Engineer: The target is the molybdopterin synthase sulfur carrier subunit from Actinomycetes: MTTTTAPVTVRYFAAAHEAAGVAEEVVPLAGGATVGDLLDTLAHRHGPGLRDVLALCAVLVDGTLHRDRDRPLGTPTTVDVLPPFAGG

The starting design is an 89-residue minibinder: PLDYIRRLLREIRRLIRRLKGAGVPEKEIEKWESRFYMYEVVFRMLQKMEREIEGGAEELRPEYEEIRRMLLEASEGFVAELKRRLAAQ

A model of the two together, with the target as the first chain:
Amino acid sequence: MTTTTAPVTVRYFAAAHEAAGVAEEVVPLAGGATVGDLLDTLAHRHGPGLRDVLALCAVLVDGTLHRDRDRPLGTPTTVDVLPPFAGG
Amino acid sequence: PLDYIRRLLREIRRLIRRLKGAGVPEKEIEKWESRFYMYEVVFRMLQKMEREIEGGAEELRPEYEEIRRMLLEASEGFVAELKRRLAAQ
Repeated sequence: MTTTTAPVTVRYFAAAHEAAGVAEEVVPLAGGATVGDLLDTLAHRHGPGLRDVLALCAVLVDGTLHRDRDRPLGTPTTVDVLPPFAGG
Repeated sequence: PLDYIRRLLREIRRLIRRLKGAGVPEKEIEKWESRFYMYEVVFRMLQKMEREIEGGAEELRPEYEEIRRMLLEASEGFVAELKRRLAAQ
């Protein structure tokens, strides 16, 4: 099976940056991938510490908030991973 | 409605610069910068939502107001935190 992918820049902030160990990275994104699919890919790349943080994060796709993890991403340029403002 | 938050973000950036110039360890600076950049991303999202609401997307208003309030409170807390750290320097 041949899978077509396109690059997307993922940016990590605050606790997500700490857990991922990088501020940003380029990730191949399969056509039809959902927000949840991308987050699973990121957790695979960086391990369970990031997986736990991602469960709490808001996700912005090209600057638009995507609350539904089953929503297809389309062809975004940038995805931002924003932990909650907890402790405010 | 976003003018006050914009002023808080400018103050946060200025305070981080002052702390950096005062010799605060780079690891602390990096954590503050990452948090500041997150707040800027959220602020730009709020600006986009505001324009969409002005263009008729009234269904966005409850979420806009919730996020605006959260960012305002978080930014006020960040300013206070940085001022305390600068005073302790």

How does it sit on the target?

Analyst: All the structures and outcomes here are computed predictions about the interface, not measurements. The binder's helix 2 lays Tyr37, Met38 and Val41 against target Phe13, and Met45 against target Leu60 and Leu65. Binder Met38, Tyr39 and Val42 join Met70, Leu71 and Ala74 of helix 3 around Phe85, in a target loop. Binder Ser34 and Lys48 hydrogen-bond to the target's Ala14 backbone and Thr64 respectively, and binder Glu63 forms a salt bridge with target Arg67. Each trial is compared with the reference, meaning the best design so far.

Engineer: The first trial is Ser34→Tyr, replacing the helix 2 serine that bonds to target Ala14. Can I order it without worrying about losing binding?

Analyst: No, predicted binding drops sharply. The variant cannot be placed reliably on the target. Tyrosine keeps a hydroxyl, but its ring is probably too bulky for a position so close to the target's backbone.

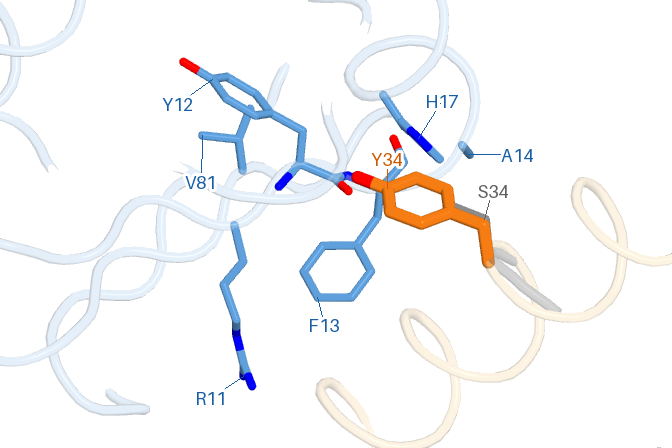
Ser34→Tyr laid onto the earlier design's pose near target Phe13, Ala14 and His17, with the old side chain gray, the new one orange and target residues blue. Only one of the repeated predictions is pictured each time, with dashes for its possible hydrogen bonds; only those that persist from model to model count as bonds in the text.

Engineer: Binder Ile67, on helix 3, only grazes target Leu65. I'm curious whether Ile67→Gln holds the target more firmly than the reference does.

Analyst: No, less firmly in the prediction. Glutamine brushes target Leu65, Arg67 and Phe85, and binder Glu63 gains contact with Leu65, but binder Val41 loses target Leu82. Isoleucine may support the surrounding packing better than a polar side chain can.

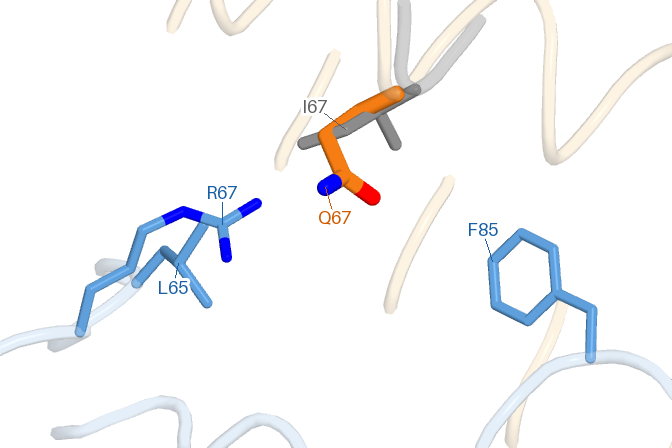
Ile67→Gln beside target Leu65, Arg67 and Phe85.

Engineer: Binder Leu71, also on helix 3, rests against target Phe85. Would Leu71→Thr disrupt binding?

Analyst: No, modelled binding looks undisturbed. The shorter threonine hardly reaches Phe85, which suggests that close contact from this position is dispensable. With no clear gain, the reference keeps leucine.

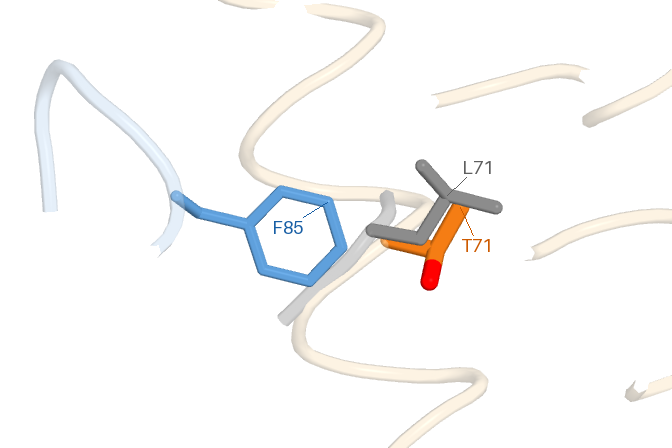
Leu71→Thr beside target Phe85.

Engineer: Its neighbor Met70 also touches target Phe85. Does Met70→Glu reduce the binder's affinity?

Analyst: No, it raises the predicted affinity, and this variant becomes the reference. Glutamate still lies against Phe85, so its contacts alone don't explain the gain. Its negative charge may suit the neighborhood of target Arg67, although no salt bridge between them appears here.

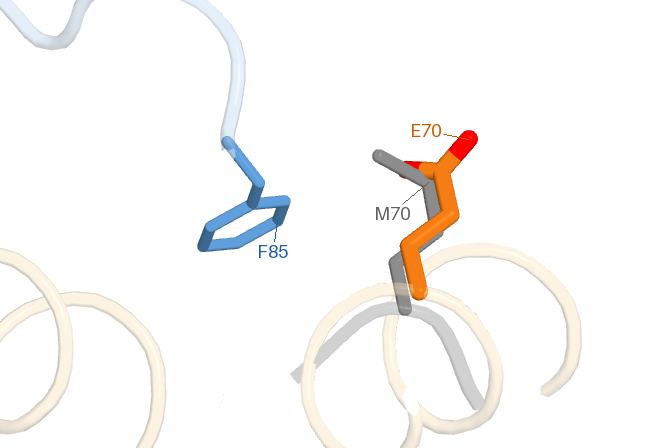
Met70→Glu beside target Phe85.

Engineer: Binder Ala74, a turn further along helix 3, meets target Phe85 too. Can I order Ala74→Trp without risking binding?

Analyst: No, binding is expected to fall steeply. No dependable bound arrangement emerges. Alanine's methyl group presumably leaves room for the target's ring, and tryptophan would fill that space.

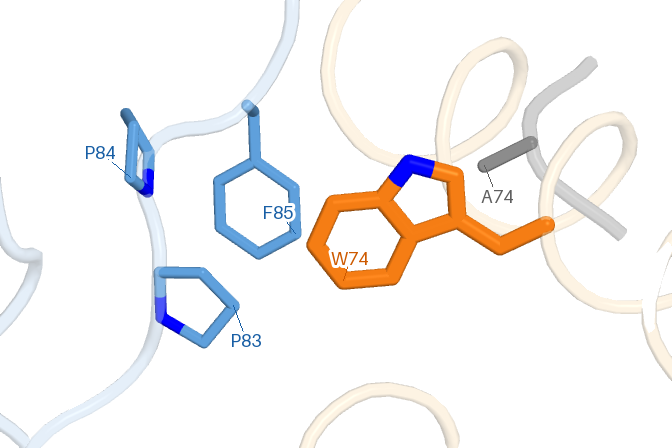
Ala74→Trp beside target Pro83, Pro84 and Phe85.

Engineer: In the reference, Met38 on helix 2 contacts target Phe13, Ala14, Leu82 and Pro83. Does Met38→Trp leave the target bound more firmly?

Analyst: No, far less firmly, as modelled. Tryptophan keeps Phe13, Ala14 and Pro83 and trades Leu82 for Phe85. Binder Tyr37 gains a hydrogen bond to target Arg11, and binder Glu63 gains packing against target Arg67. However, binder Ser34 loses the hydrogen bonds it makes in the reference to target Ala14 and His17. The rigid ring probably shifts the helix, where flexible methionine can follow the surface.

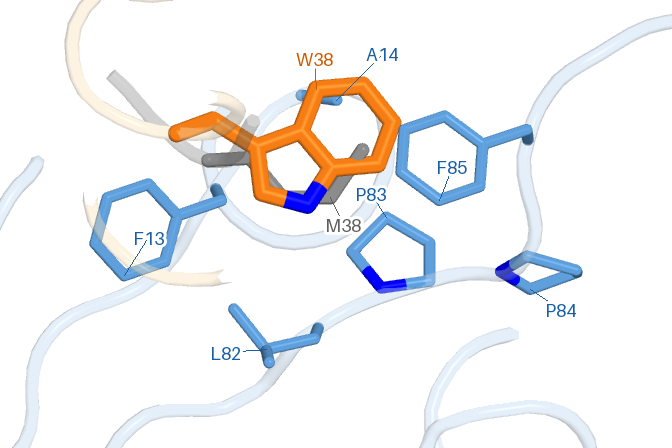
Met38→Trp among target Phe13, Ala14, Leu82, Pro83 and Phe85.

Engineer: Met45, further along helix 2, leans on target Leu60. Would Met45→Asn disrupt binding?

Analyst: Yes, predicted binding is badly disrupted. Asparagine still meets Leu60 and hydrogen-bonds to the backbone of target Gly63. Binder Val41 also reaches Leu60, and binder Glu70 forms a salt bridge with target Arg67, while binder Ser34 loses target His17. The new polar contacts apparently cannot make up for a long nonpolar side chain covering the leucine.

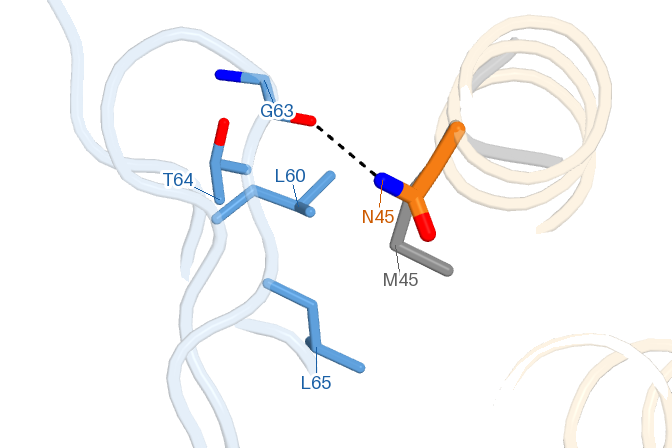
Met45→Asn beside target Leu60, Gly63, Thr64 and Leu65.

Engineer: At that same contact with target Leu60, does Met45→Thr reduce affinity?

Analyst: Yes, it reduces the computed affinity, though less than asparagine does. Threonine only skims target Leu60 and Gly63. Both replacements are shorter and more polar than methionine, suggesting that this position needs reach and hydrophobic surface.

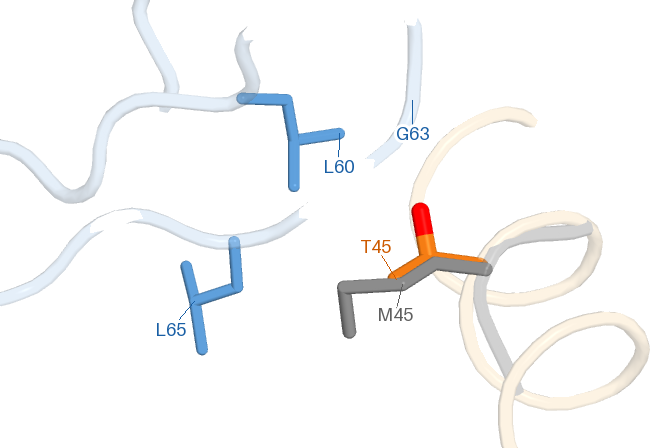
Met45→Thr beside target Leu60, Gly63 and Leu65.

Engineer: Binder Glu63, on helix 3, makes a salt bridge with target Arg67. Can I order Glu63→Leu and count on keeping binding?

Analyst: No, a large loss is predicted. Leucine settles against target Leu65, but the salt bridge is gone, as is the bond from binder Ser34 to target His17. Pairing with the arginine seems to be worth more than the added hydrophobic contact.

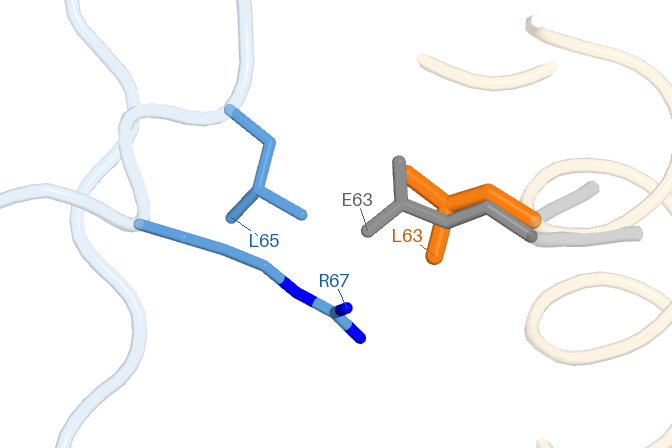
Glu63→Leu beside target Leu65 and Arg67.

Engineer: Tyr39 on helix 2 sits against target Phe85. I'd like to know whether Tyr39→Ile grips the target more firmly than the reference.

Analyst: No, much less firmly, according to the prediction. The binder's placement becomes too uncertain to describe new contacts. Tyrosine's broad ring may form a wall of the pocket for Phe85 that isoleucine, though hydrophobic, cannot reproduce.

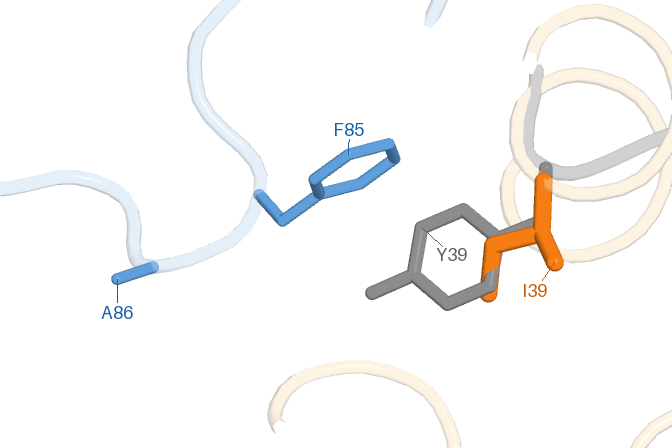
Tyr39→Ile beside target Phe85 and Ala86.

Engineer: Arg35 on helix 2 makes only glancing contact with target Ala14. Would Arg35→Gln disrupt binding?

Analyst: No, binding looks undisturbed in the model. Glutamine has no consistent contact with the target, and there was probably little to lose. Arginine stays in the reference.

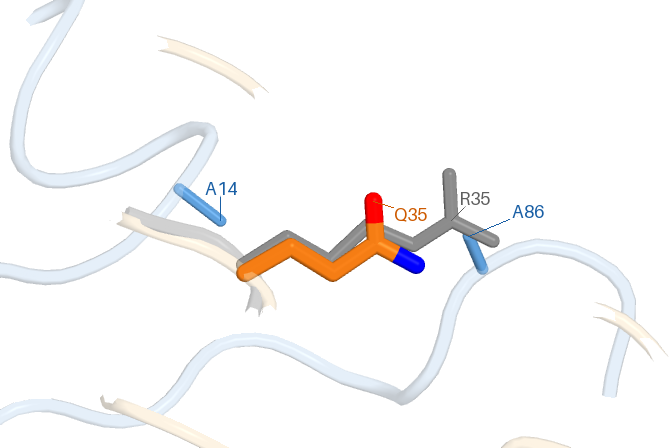
Arg35→Gln near target Ala14 and Ala86.

Engineer: The Glu70 carried forward on helix 3 lies against target Phe85. Does Glu70→Arg reduce affinity?

Analyst: Yes, it greatly reduces the predicted affinity. Arginine still touches Phe85, while binder Ser34 loses its bond to target His17. Glutamate, methionine and arginine all reach the ring, yet negative does best, neutral next and positive worst. That points to charge, possibly acting through target Arg67.

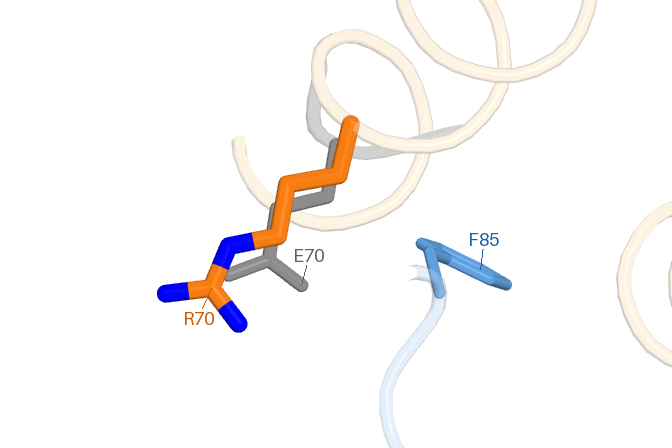
Glu70→Arg beside target Phe85.

Engineer: Glu33 on helix 2 has no lasting contact with the target. Can I order Glu33→Arg without worrying about binding?

Analyst: Yes, binding is predicted to improve, and Arg33 joins Glu70 in the reference. Arginine makes no lasting contact either, so the contacts offer no explanation. Reversing the charge might alter longer-range electrostatics or interactions within the binder.

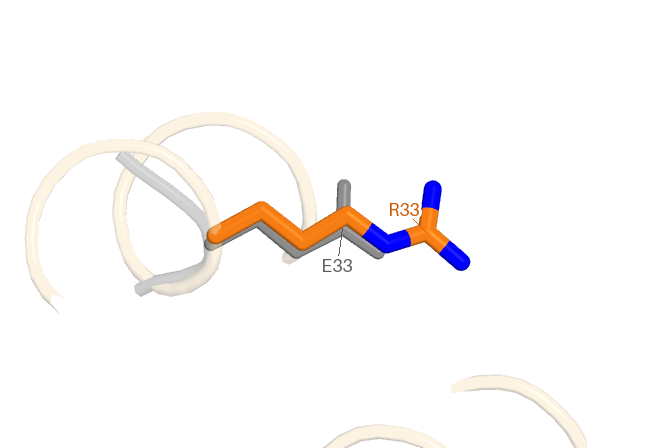
Glu33→Arg, with no target residue close enough to be drawn.

Engineer: Glu26, earlier in helix 2, also lacks a regular partner on the target. I'm curious whether Glu26→Ala leaves the target bound more firmly.

Analyst: No, about as firmly, by the prediction. Alanine stays clear of the target as well, and the reference keeps glutamate. Removing a negative charge just anywhere on this helix does not appear to be enough.

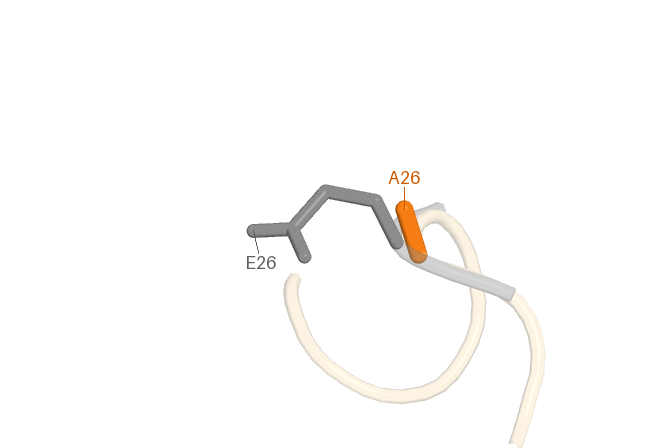
Glu26→Ala, with no target residue near enough to show.

Engineer: Back on helix 3, the methyl group of Ala74 meets target Phe85. Would Ala74→Gly disrupt binding?

Analyst: Yes, modelled binding weakens. Glycine scarcely contacts Phe85. Binder Tyr39 gains a hydrogen bond to that residue's backbone, but binder Val41 loses target Leu82. Taken with the tryptophan trial, this suggests a space sized for a small side chain. Glycine may also make the helix less stable.

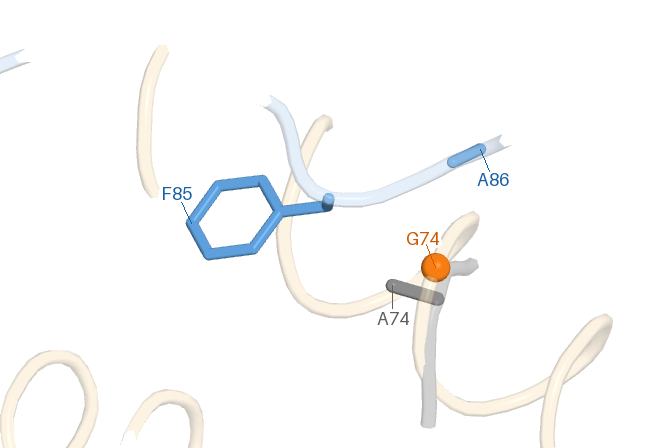
Ala74→Gly beside target Phe85 and Ala86.

Engineer: Tyr37 on helix 2 presses against target Phe13. Does Tyr37→Ile reduce affinity?

Analyst: Yes, the computed affinity falls. Isoleucine still touches Phe13, but binder Val41 no longer does, and binder Ser34 loses its bonds to target Ala14 and His17. The aromatic ring probably helps seat this stretch of helix so that its neighbors can reach their partners.

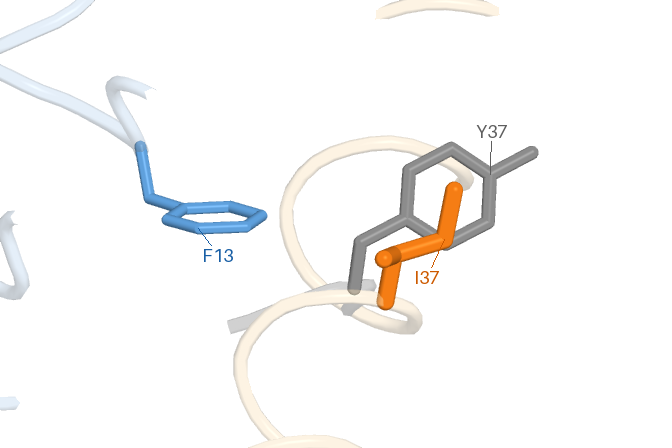
Tyr37→Ile beside target Phe13.

Engineer: Which design comes out best overall?

Analyst: The one carrying Met70→Glu/Glu33→Arg. It is predicted to bind far better than the starting design, and its interface is modelled with confidence. Its sequence is: PLDYIRRLLREIRRLIRRLKGAGVPEKEIEKWRSRFYMYEVVFRMLQKMEREIEGGAEELRPEYEEIRRELLEASEGFVAELKRRLAAQ

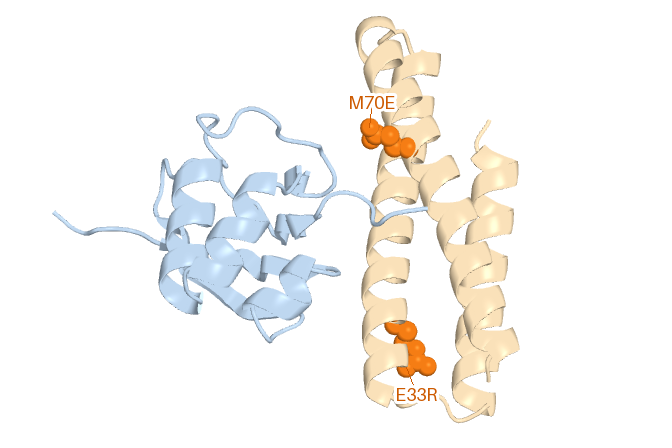
The whole final complex, with the target pale blue, the binder pale orange and the side chains of Met70→Glu/Glu33→Arg as orange spheres.

Engineer: What does this target want from a binder?

Analyst: The predictions favor a closely fitted, mostly hydrophobic face. Target Phe13 and Leu82 are covered by a binder patch of aromatic Tyr37, flexible Met38 and Val41, while target Leu60 suits the long, nonpolar Met45. Around target Phe85, the favored binder residues are aromatic Tyr39 and small Ala74, with Val42 alongside and nonpolar Ile67 nearby. Binder Leu71 tolerates threonine.

Among polar positions, the predictions favor the binder's small Ser34 bonding to target Ala14 and His17, its Glu63 paired with target Arg67, glutamate at 70 and arginine at 33. Binder Lys48 keeps its bond to target Thor64, though like Val41 and Val42 it is untested.

The predictions argue against bulky rings at binder positions 34, 38 and 74, glycine at 74, isoleucine for the tyrosines at 37 and 39, short polar residues at 45, glutamine at 67, losing the acid at 63 and a positive charge at 70. Several variants gain contacts and still lose predicted binding, so weigh any new contact against the fit it disturbs.